The binder covered a mixed surface on the archaeal large ribosomal subunit protein uL30: a largely hydrophobic patch of beta strands, a neighbouring helix bearing charged side chains, and a proline-rich loop leading toward another helix. All structures were computed, and calculation rather than experiment decided whether a mutation helped, hurt or left binding alone.

Target sequence: MTFLVIRVRSDRGVKPKIKDTMSMLNLTRVNHAVLIPDTPAYSGMLHKAKDYITWGEVDADTIATLISERGRLVGDKPVTNASVKAGSDFSTIKAVSKAIASGDAGTGDIDGMKPVFRLHPPRGPRAGVESSAALLLEEPSDSEATPSPSLLEG

Starting binder: DEDDEEYEEYMDDFFHIALILMINPARISPRKIKILYRAADKFEKYNPKKAARLRKILEKAEAKLKAAQ

The predicted pose of the binder on its target:
Amino acid sequence: MTFLVIRVRSDRGVKPKIKDTMSMLNLTRVNHAVLIPDTPAYSGMLHKAKDYITWGEVDADTIATLISERGRLVGDKPVTNASVKAGSDFSTIKAVSKAIASGDAGTGDIDGMKPVFRLHPPRGPRAGVESSAALLLEEPSDSEATPSPSLLEG
Amino acid sequence: DEDDEEYEEYMDDFFHIALILMINPARISPRKIKILYRAADKFEKYNPKKAARLRKILEKAEAKLKAAQ
Repeated sequence: MTFLVIRVRSDRGVKPKIKDTMSMLNLTRVNHAVLIPDTPAYSGMLHKAKDYITWGEVDADTIATLISERGRLVGDKPVTNASVKAGSDFSTIKAVSKAIASGDAGTGDIDGMKPVFRLHPPRGPRAGVESSAALLLEEPSDSEATPSPSLLEG
Repeated sequence: DEDDEEYEEYMDDFFHIALILMINPARISPRKIKILYRAADKFEKYNPKKAARLRKILEKAEAKLKAAQ
């Protein structure tokens, strides 16, 4: 089984041992995400950093979408079926995503793939502030007045 | 259409939120789920592939929420 782990809070006030744990997970920036196997060691690390991250089990379809949308190779090139075939034992993103979902592979089994997915912050008002994703994860009743899609056309 | 690149980036922002919802649906209220579906509907004409991916993730998130009741 594989977890998707997303970092949702910044370093403000973070204790050094928690910051070290997030660094070991490759979660050095807010809105970074990683795929990790479900092991007792990783589970302990996730719980240590629980106030700064969110995580859960993901299936092969979601992993394939994540790799297709946000996966990057060294040189910041997108991951494609051709790059997966060239750099792994798998022929397609779908095939490797199925193996990752079951815990039989990881992103490290794809030559040149960066271990971190950079998710764009939801549209935020200012540089250096919390991502909109962090706002959506707080206790929601009073703060849910508006993630406004006012820049969207209907 | 003045900010077509901005609409693409905004859709990526909602993809990020949808991933959070799917992995931990209890952190997202039913109202926010409704907003995410409306966003997918609004972006259908700009990028139908991403809109479909967003809907698929939202459906999985709702299924997880029902299973956890």

This three-helix minibinder was the first incumbent, the best design so far, from which each mutant was made and against which it was judged.

## His16 to Asn

Binder His16, in the first helix, lay against target Asn31, Leu119 and Pro122 and hydrogen-bonded to the His120 backbone. With Asn there, the modelled interaction was essentially unchanged, and the incumbent stayed. The binder shifted and Asn kept only Leu119, suggesting that the histidine's other contacts were dispensable.

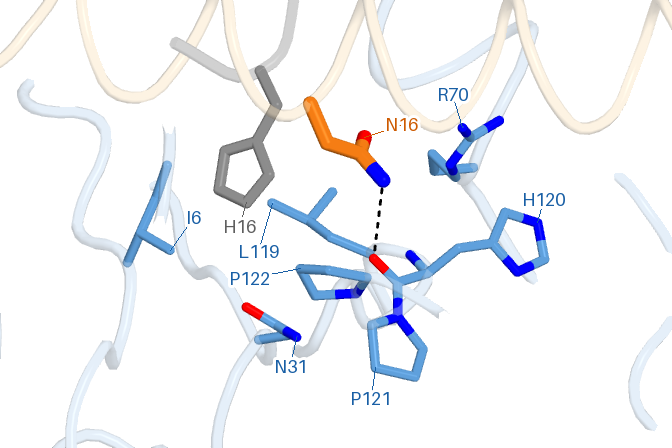
His16 to Asn near target Asn31, Leu119, His120 and Pro122, with the old side chain gray, the new one orange and target residues blue. These views use one predicted model apiece and draw its polar contacts as dashes; some don't hold up in repeat predictions, and the text doesn't count them.

## Ile23 to Asn

Binder Ile23 sat on the target's strands, among Leu4, Ile6, Thr54, Trp55 and Gly56. Changing it to Asn made the modelled interaction far weaker. No reliable placement emerged, probably because a polar amide suits this greasy patch poorly.

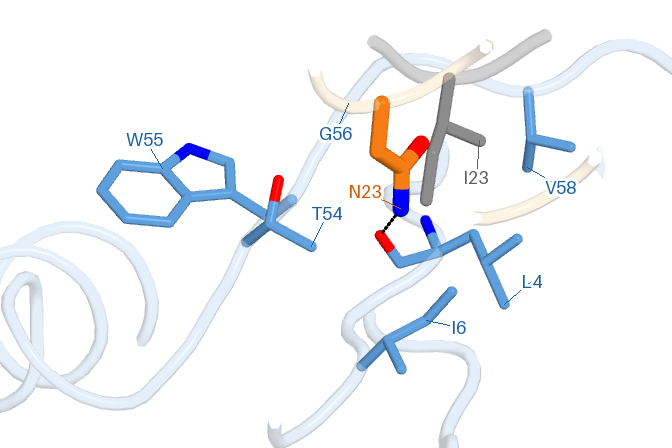
Ile23 to Asn beside target Leu4, Ile6, Thr54, Trp55 and Gly56.

## Asp13 to Arg, His16 to Asp

Binder Asp13 touched target Pro121 and hydrogen-bonded to the Arg123 backbone, while His16 lay along the same loop. The modelled interaction grew stronger, and this double mutant became the incumbent. Arg13 stayed on Pro121. Asp16 kept Leu119 and the His120 backbone bond and added a salt bridge to target Arg70. That pairing plausibly helped, though this mutant could not divide the credit.

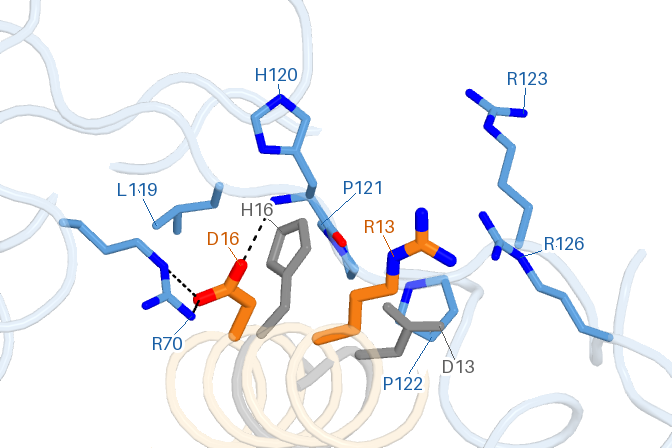
Asp13 to Arg and His16 to Asp, with target Arg70 and the loop from Leu119 to Arg123.

## Lys50 to Asn, Lys60 to His

In the binder's third helix, Lys50 formed a salt bridge with target Glu69, and Lys60 with Asp59. Replacing both greatly weakened the modelled interaction. The binder found no dependable pose, perhaps because it had lost positive charge opposite both acids; either mutation could have been responsible.

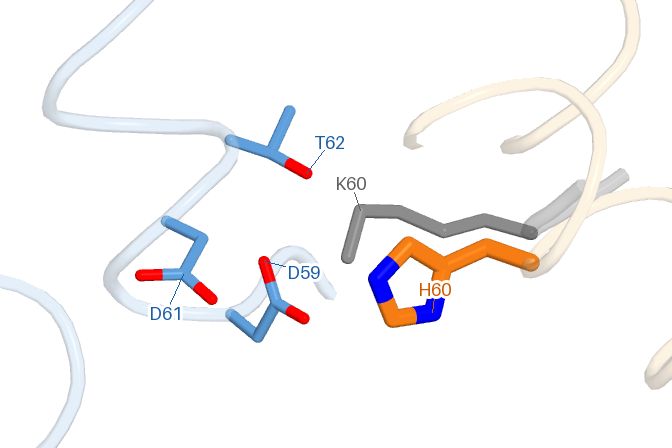
Lys60 to His near target Asp59, Asp61 and Thr62.

## Glu9 to Tyr

Binder Glu9, in the first helix, had no lasting contact with the target. Tyr left the modelled interaction much as it was and was not retained. Its ring only grazed target Pro122 and Arg123, apparently too lightly to matter.

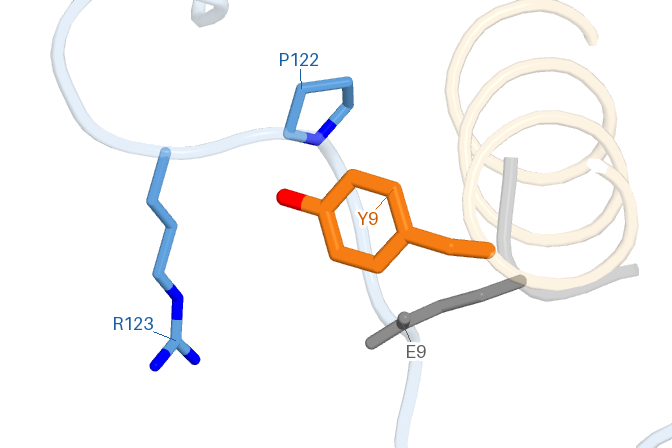
Glu9 to Tyr near target Pro122 and Arg123, with the old binder overlaid on the new pose.

## Glu6 to Gln, Lys60 to Arg

Binder Glu6 made no consistent target contact, whereas Lys60 paired with target Asp59. Here the modelled interaction became weaker. Gln6 remained free, while Arg60 bridged to Asp59 and Asp61 and hydrogen-bonded to Thr62. The binder moved and its Ile57 left target Thr62, so the local gains may have come at a cost elsewhere.

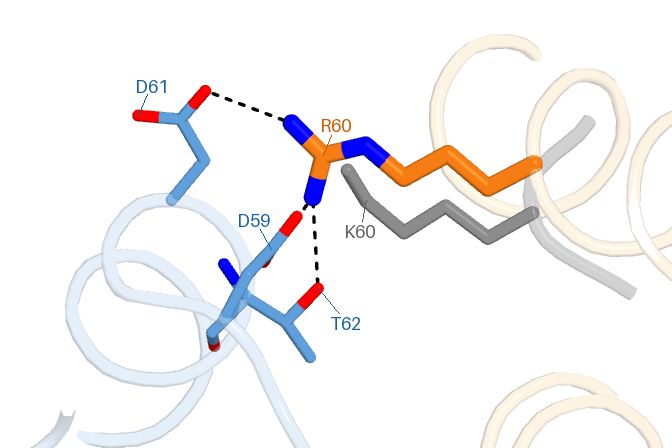
Lys60 to Arg with target Asp59, Asp61 and Thr62.

## Arg31 to Glu

Binder Arg31, in the second helix, had no regular partner on the target. Reversing its charge made no appreciable difference to the modelled interaction, so Arg stayed. Glu found no partner either, which probably explains the indifference.

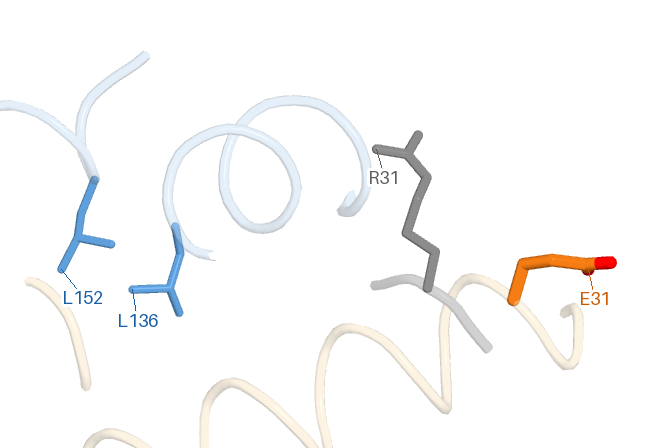
Arg31 to Glu, shown with target Leu136 and Leu152.

## Arg13 to Asp

Binder Arg13 rested on target Pro121. Restoring the original Asp, with Asp16 still present, weakened the modelled interaction. Yet Asp13 hydrogen-bonded to His120 and formed a salt bridge with Arg123. Arg13 thus mattered in this background, although the contacts do not explain why.

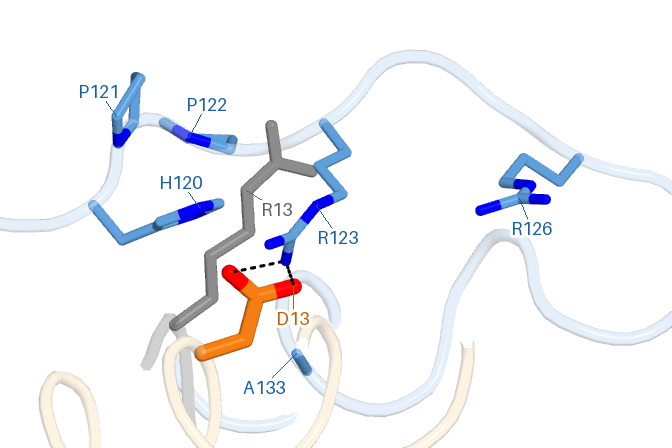
Arg13 to Asp beside target His120, Pro121, Pro122 and Arg123.

## Tyr7 to Met, Leu36 to Met

Neither Tyr7 in the binder's first helix nor Leu36 in its second touched the target consistently. The modelled interaction held steady, and the incumbent remained. Both methionines also stayed off the target, presumably leaving little to gain or lose.

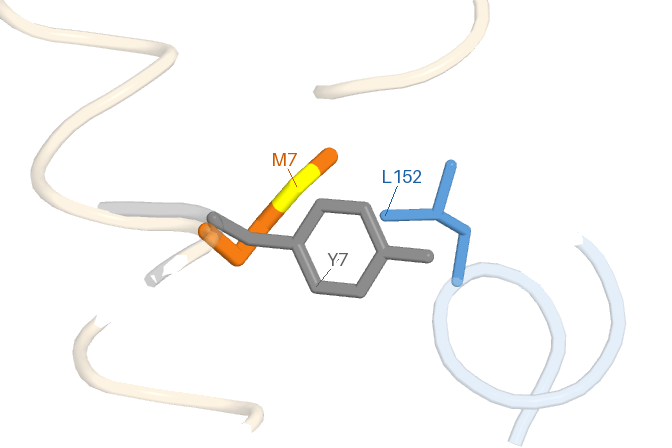
Tyr7 to Met with target Leu152, the old binder superposed on the new pose.

## Ile23 to Gln

This mutation replaced the binder isoleucine nestled against target Leu4, Ile6 and Thr54 through Gly56. The modelled interaction became much weaker. As with Asn, no convincing pose was found, suggesting that polarity was the trouble at either side-chain length.

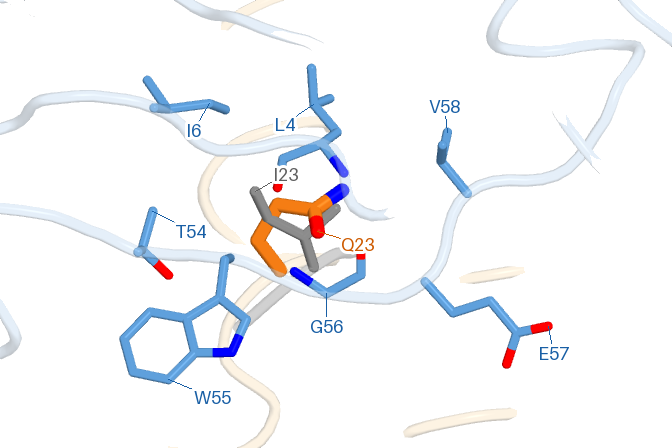
Ile23 to Gln against target Leu4, Ile6 and Thr54 through Val58.

## Lys60 to Arg

Binder Lys60, the partner of target Asp59, was now changed alone. A weaker modelled interaction resulted. Arg bridged to both Asp59 and Asp61, but binder Ile20 lost contact with target Ile6. The bulkier guanidinium may have disturbed the fit, though the contacts leave this uncertain.

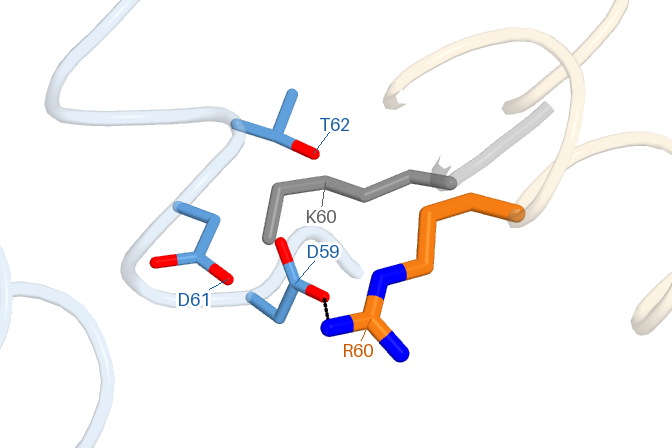
Lys60 to Arg facing target Asp59, Asp61 and Thr62.

## Lys60 to Glu

The same binder lysine, salt-bridged to target Asp59, was swapped for an acid. The modelled interaction weakened sharply. Glu60 sat close to Asp59 and the binder shifted, as expected if attraction had turned into repulsion.

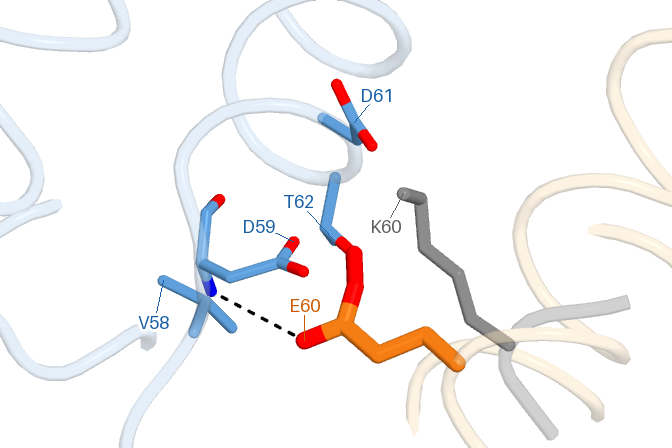
Lys60 to Glu near target Val58, Asp59, Asp61 and Thr62.

## Leu36 to Trp

Binder Leu36 had no stable target contact. With Trp in its place, the modelled interaction got weaker. The indole reached target Leu136, but binder Asp12 stopped packing against target Arg70, and binder Ile57 left Thr62. Met had been tolerated, so the large ring may have pushed the binder into a poorer position.

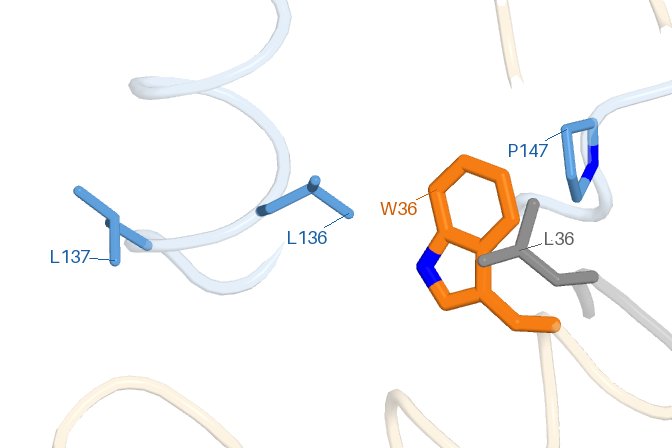
Leu36 to Trp with target Leu136, Leu137 and Pro147.

## Ile17 to Glu

In the incumbent, binder Ile17 leaned on target Leu137. Glu strengthened the modelled interaction and was carried forward. It lay against Pro122 and Val129, while binder Tyr10 gained target Leu136 and binder Phe14 gained Ser132 and Ala133. With no salt bridge from Glu17, the benefit probably came from this repacking.

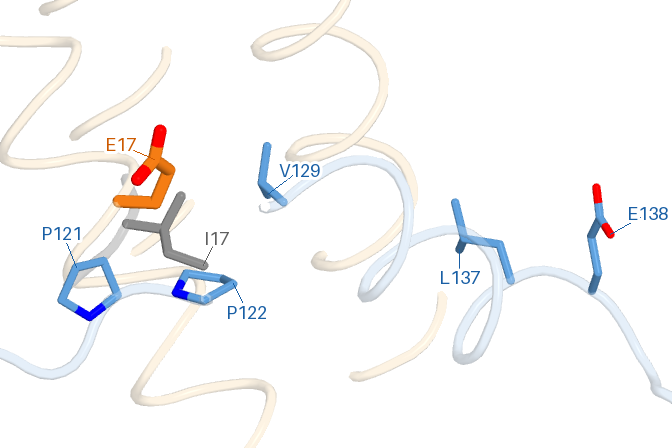
Ile17 to Glu among target Pro121, Pro122, Val129 and Leu137.

## Glu9 to Tyr, Arg53 to Asn

Binder Glu9 was still unengaged, while Arg53, in the third helix, lay on target Thr65 and salt-bridged to Glu69. The pair produced a stronger modelled interaction and a new incumbent. Tyr9 met target Val129; Asn53 kept both neighbours, now hydrogen-bonding to Glu69. Binder Phe15 gained Glu69 and Arg70, suggesting a closer fit against that helix. Tyr9 had been neutral in an earlier background, but that does not establish Asn53 as the cause.

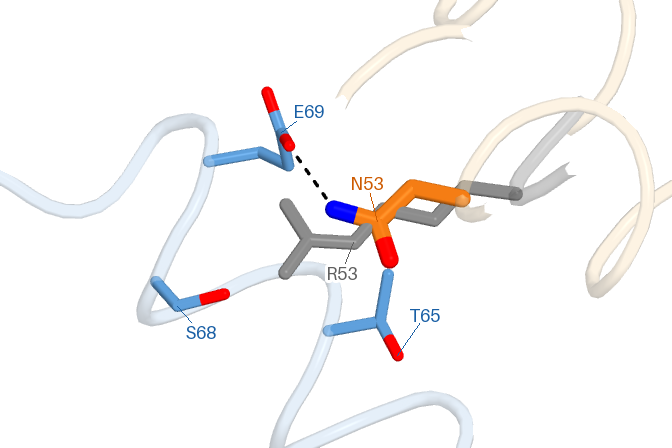
Arg53 to Asn beside target Thr65, Ser68 and Glu69.

## Phe15 to Leu, Ile35 to Arg

Binder Phe15 spanned target Thr65, Leu66, Glu69 and Arg70, and Ile35, in the second helix, touched Leu137 and Glu139. Together the mutations left the modelled interaction far weaker. Leu15 retained only Glu69, and Arg35 merely brushed Pro140. Lost packing was the likely cause, with each position's share unknown.

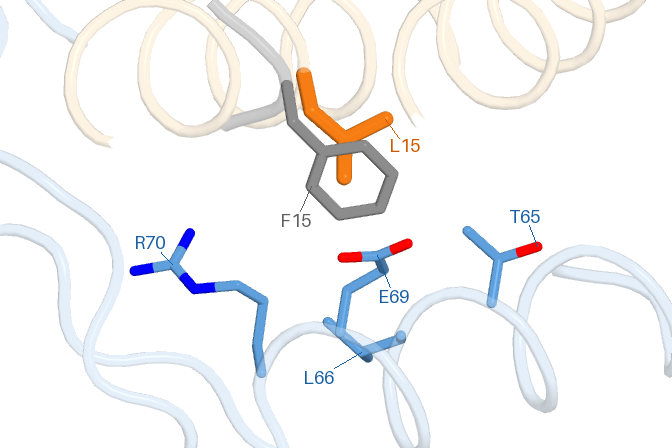
Phe15 to Leu against target Thr65, Leu66, Glu69 and Arg70.

## Asp16 to Phe

Binder Asp16 paired with target Arg70, lay along Leu119 to Pro121 and hydrogen-bonded to the His120 backbone. Phe caused a large weakening of the modelled interaction. The ring contacted Ile6, Asn31, Leu119 and His120 but made neither polar bond, and the bridge from binder Lys50 to target Glu69 vanished. Since His, Asn and Asp had all been workable, this site seems to prefer polar groups.

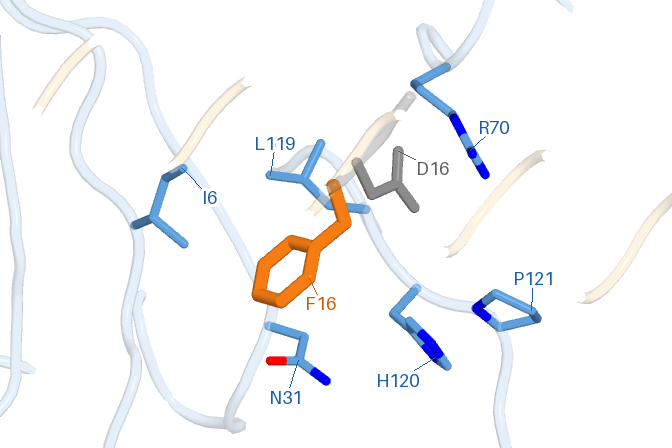
Asp16 to Phe among target Ile6, Asn31, Arg70, Leu119 and His120.

## Lys64 to Arg

Binder Lys64, late in the third helix, hydrogen-bonded to the backbone of target Glu57. The modelled interaction got stronger with Arg, which was kept. That bond persisted, while binder Phe14 gained target Pro122 and Ser132 and binder Arg38 reached Leu137. The local contact does not explain the improvement; the shifted pose might.

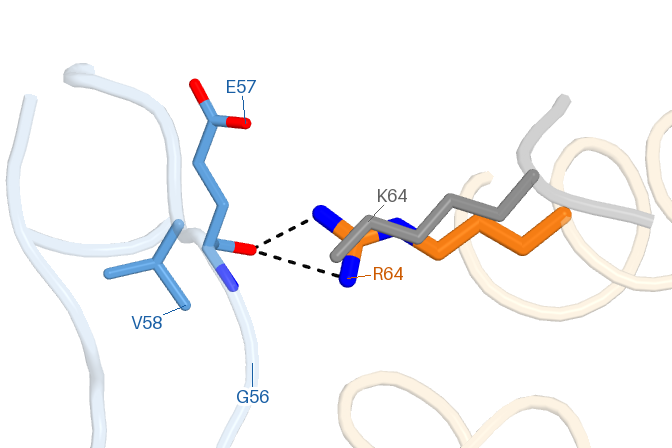
Lys64 to Arg by target Gly56, Glu57 and Val58.

## The resulting design

This last incumbent was the best overall, with a confidently predicted interface and a far stronger modelled interaction than the starting binder. It carried Tyr9, Arg13, Asp16, Glu17, Asn53 and Arg64.

Final binder: DEDDEEYEYYMDRFFDEALILMINPARISPRKIKILYRAADKFEKYNPKKAANLRKILEKAEARLKAAQ

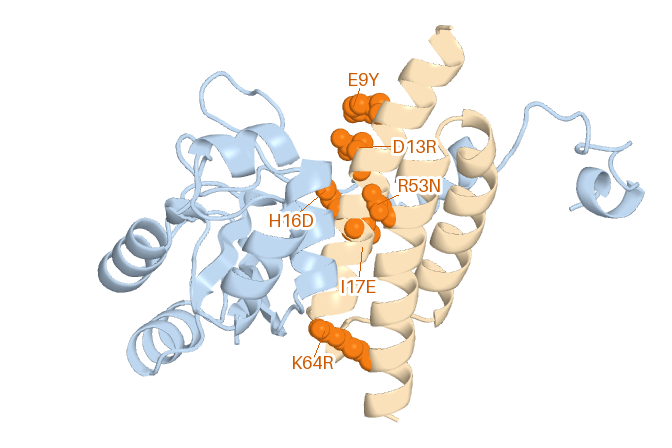
The whole final complex, with the target pale blue, the binder pale orange and side chains that differ from the start as orange spheres.

## What the target wants

The predictions favored a hydrophobic anchor at binder position 23, on the strand patch around target Leu4 and Ile6, where both amides tried were very costly. Binder Phe15 covered the target helix from Thr65 to Arg70 and, with Ile35, appeared worth preserving, though they were only changed together.

Along the proline-rich loop, the predictions preferred Arg at binder position 13, Glu at 17, and a polar residue at 16, where Asp could engage both target Arg70 and the His120 backbone. On the acidic side, they favored Lys60 opposite target Asp59 and Asp61, and Arg64 at the Glu57 backbone. Binder Lys50 and Asn53 served target Glu69, although neither was tested alone.

The changes to avoid, by these calculations, were polar amides at binder position 23, Phe at 16, Trp at 36, and Glu or even Arg at 60. An extra salt bridge or a bigger side chain did not reliably strengthen predicted binding; the fit of the whole binder seemed to matter more.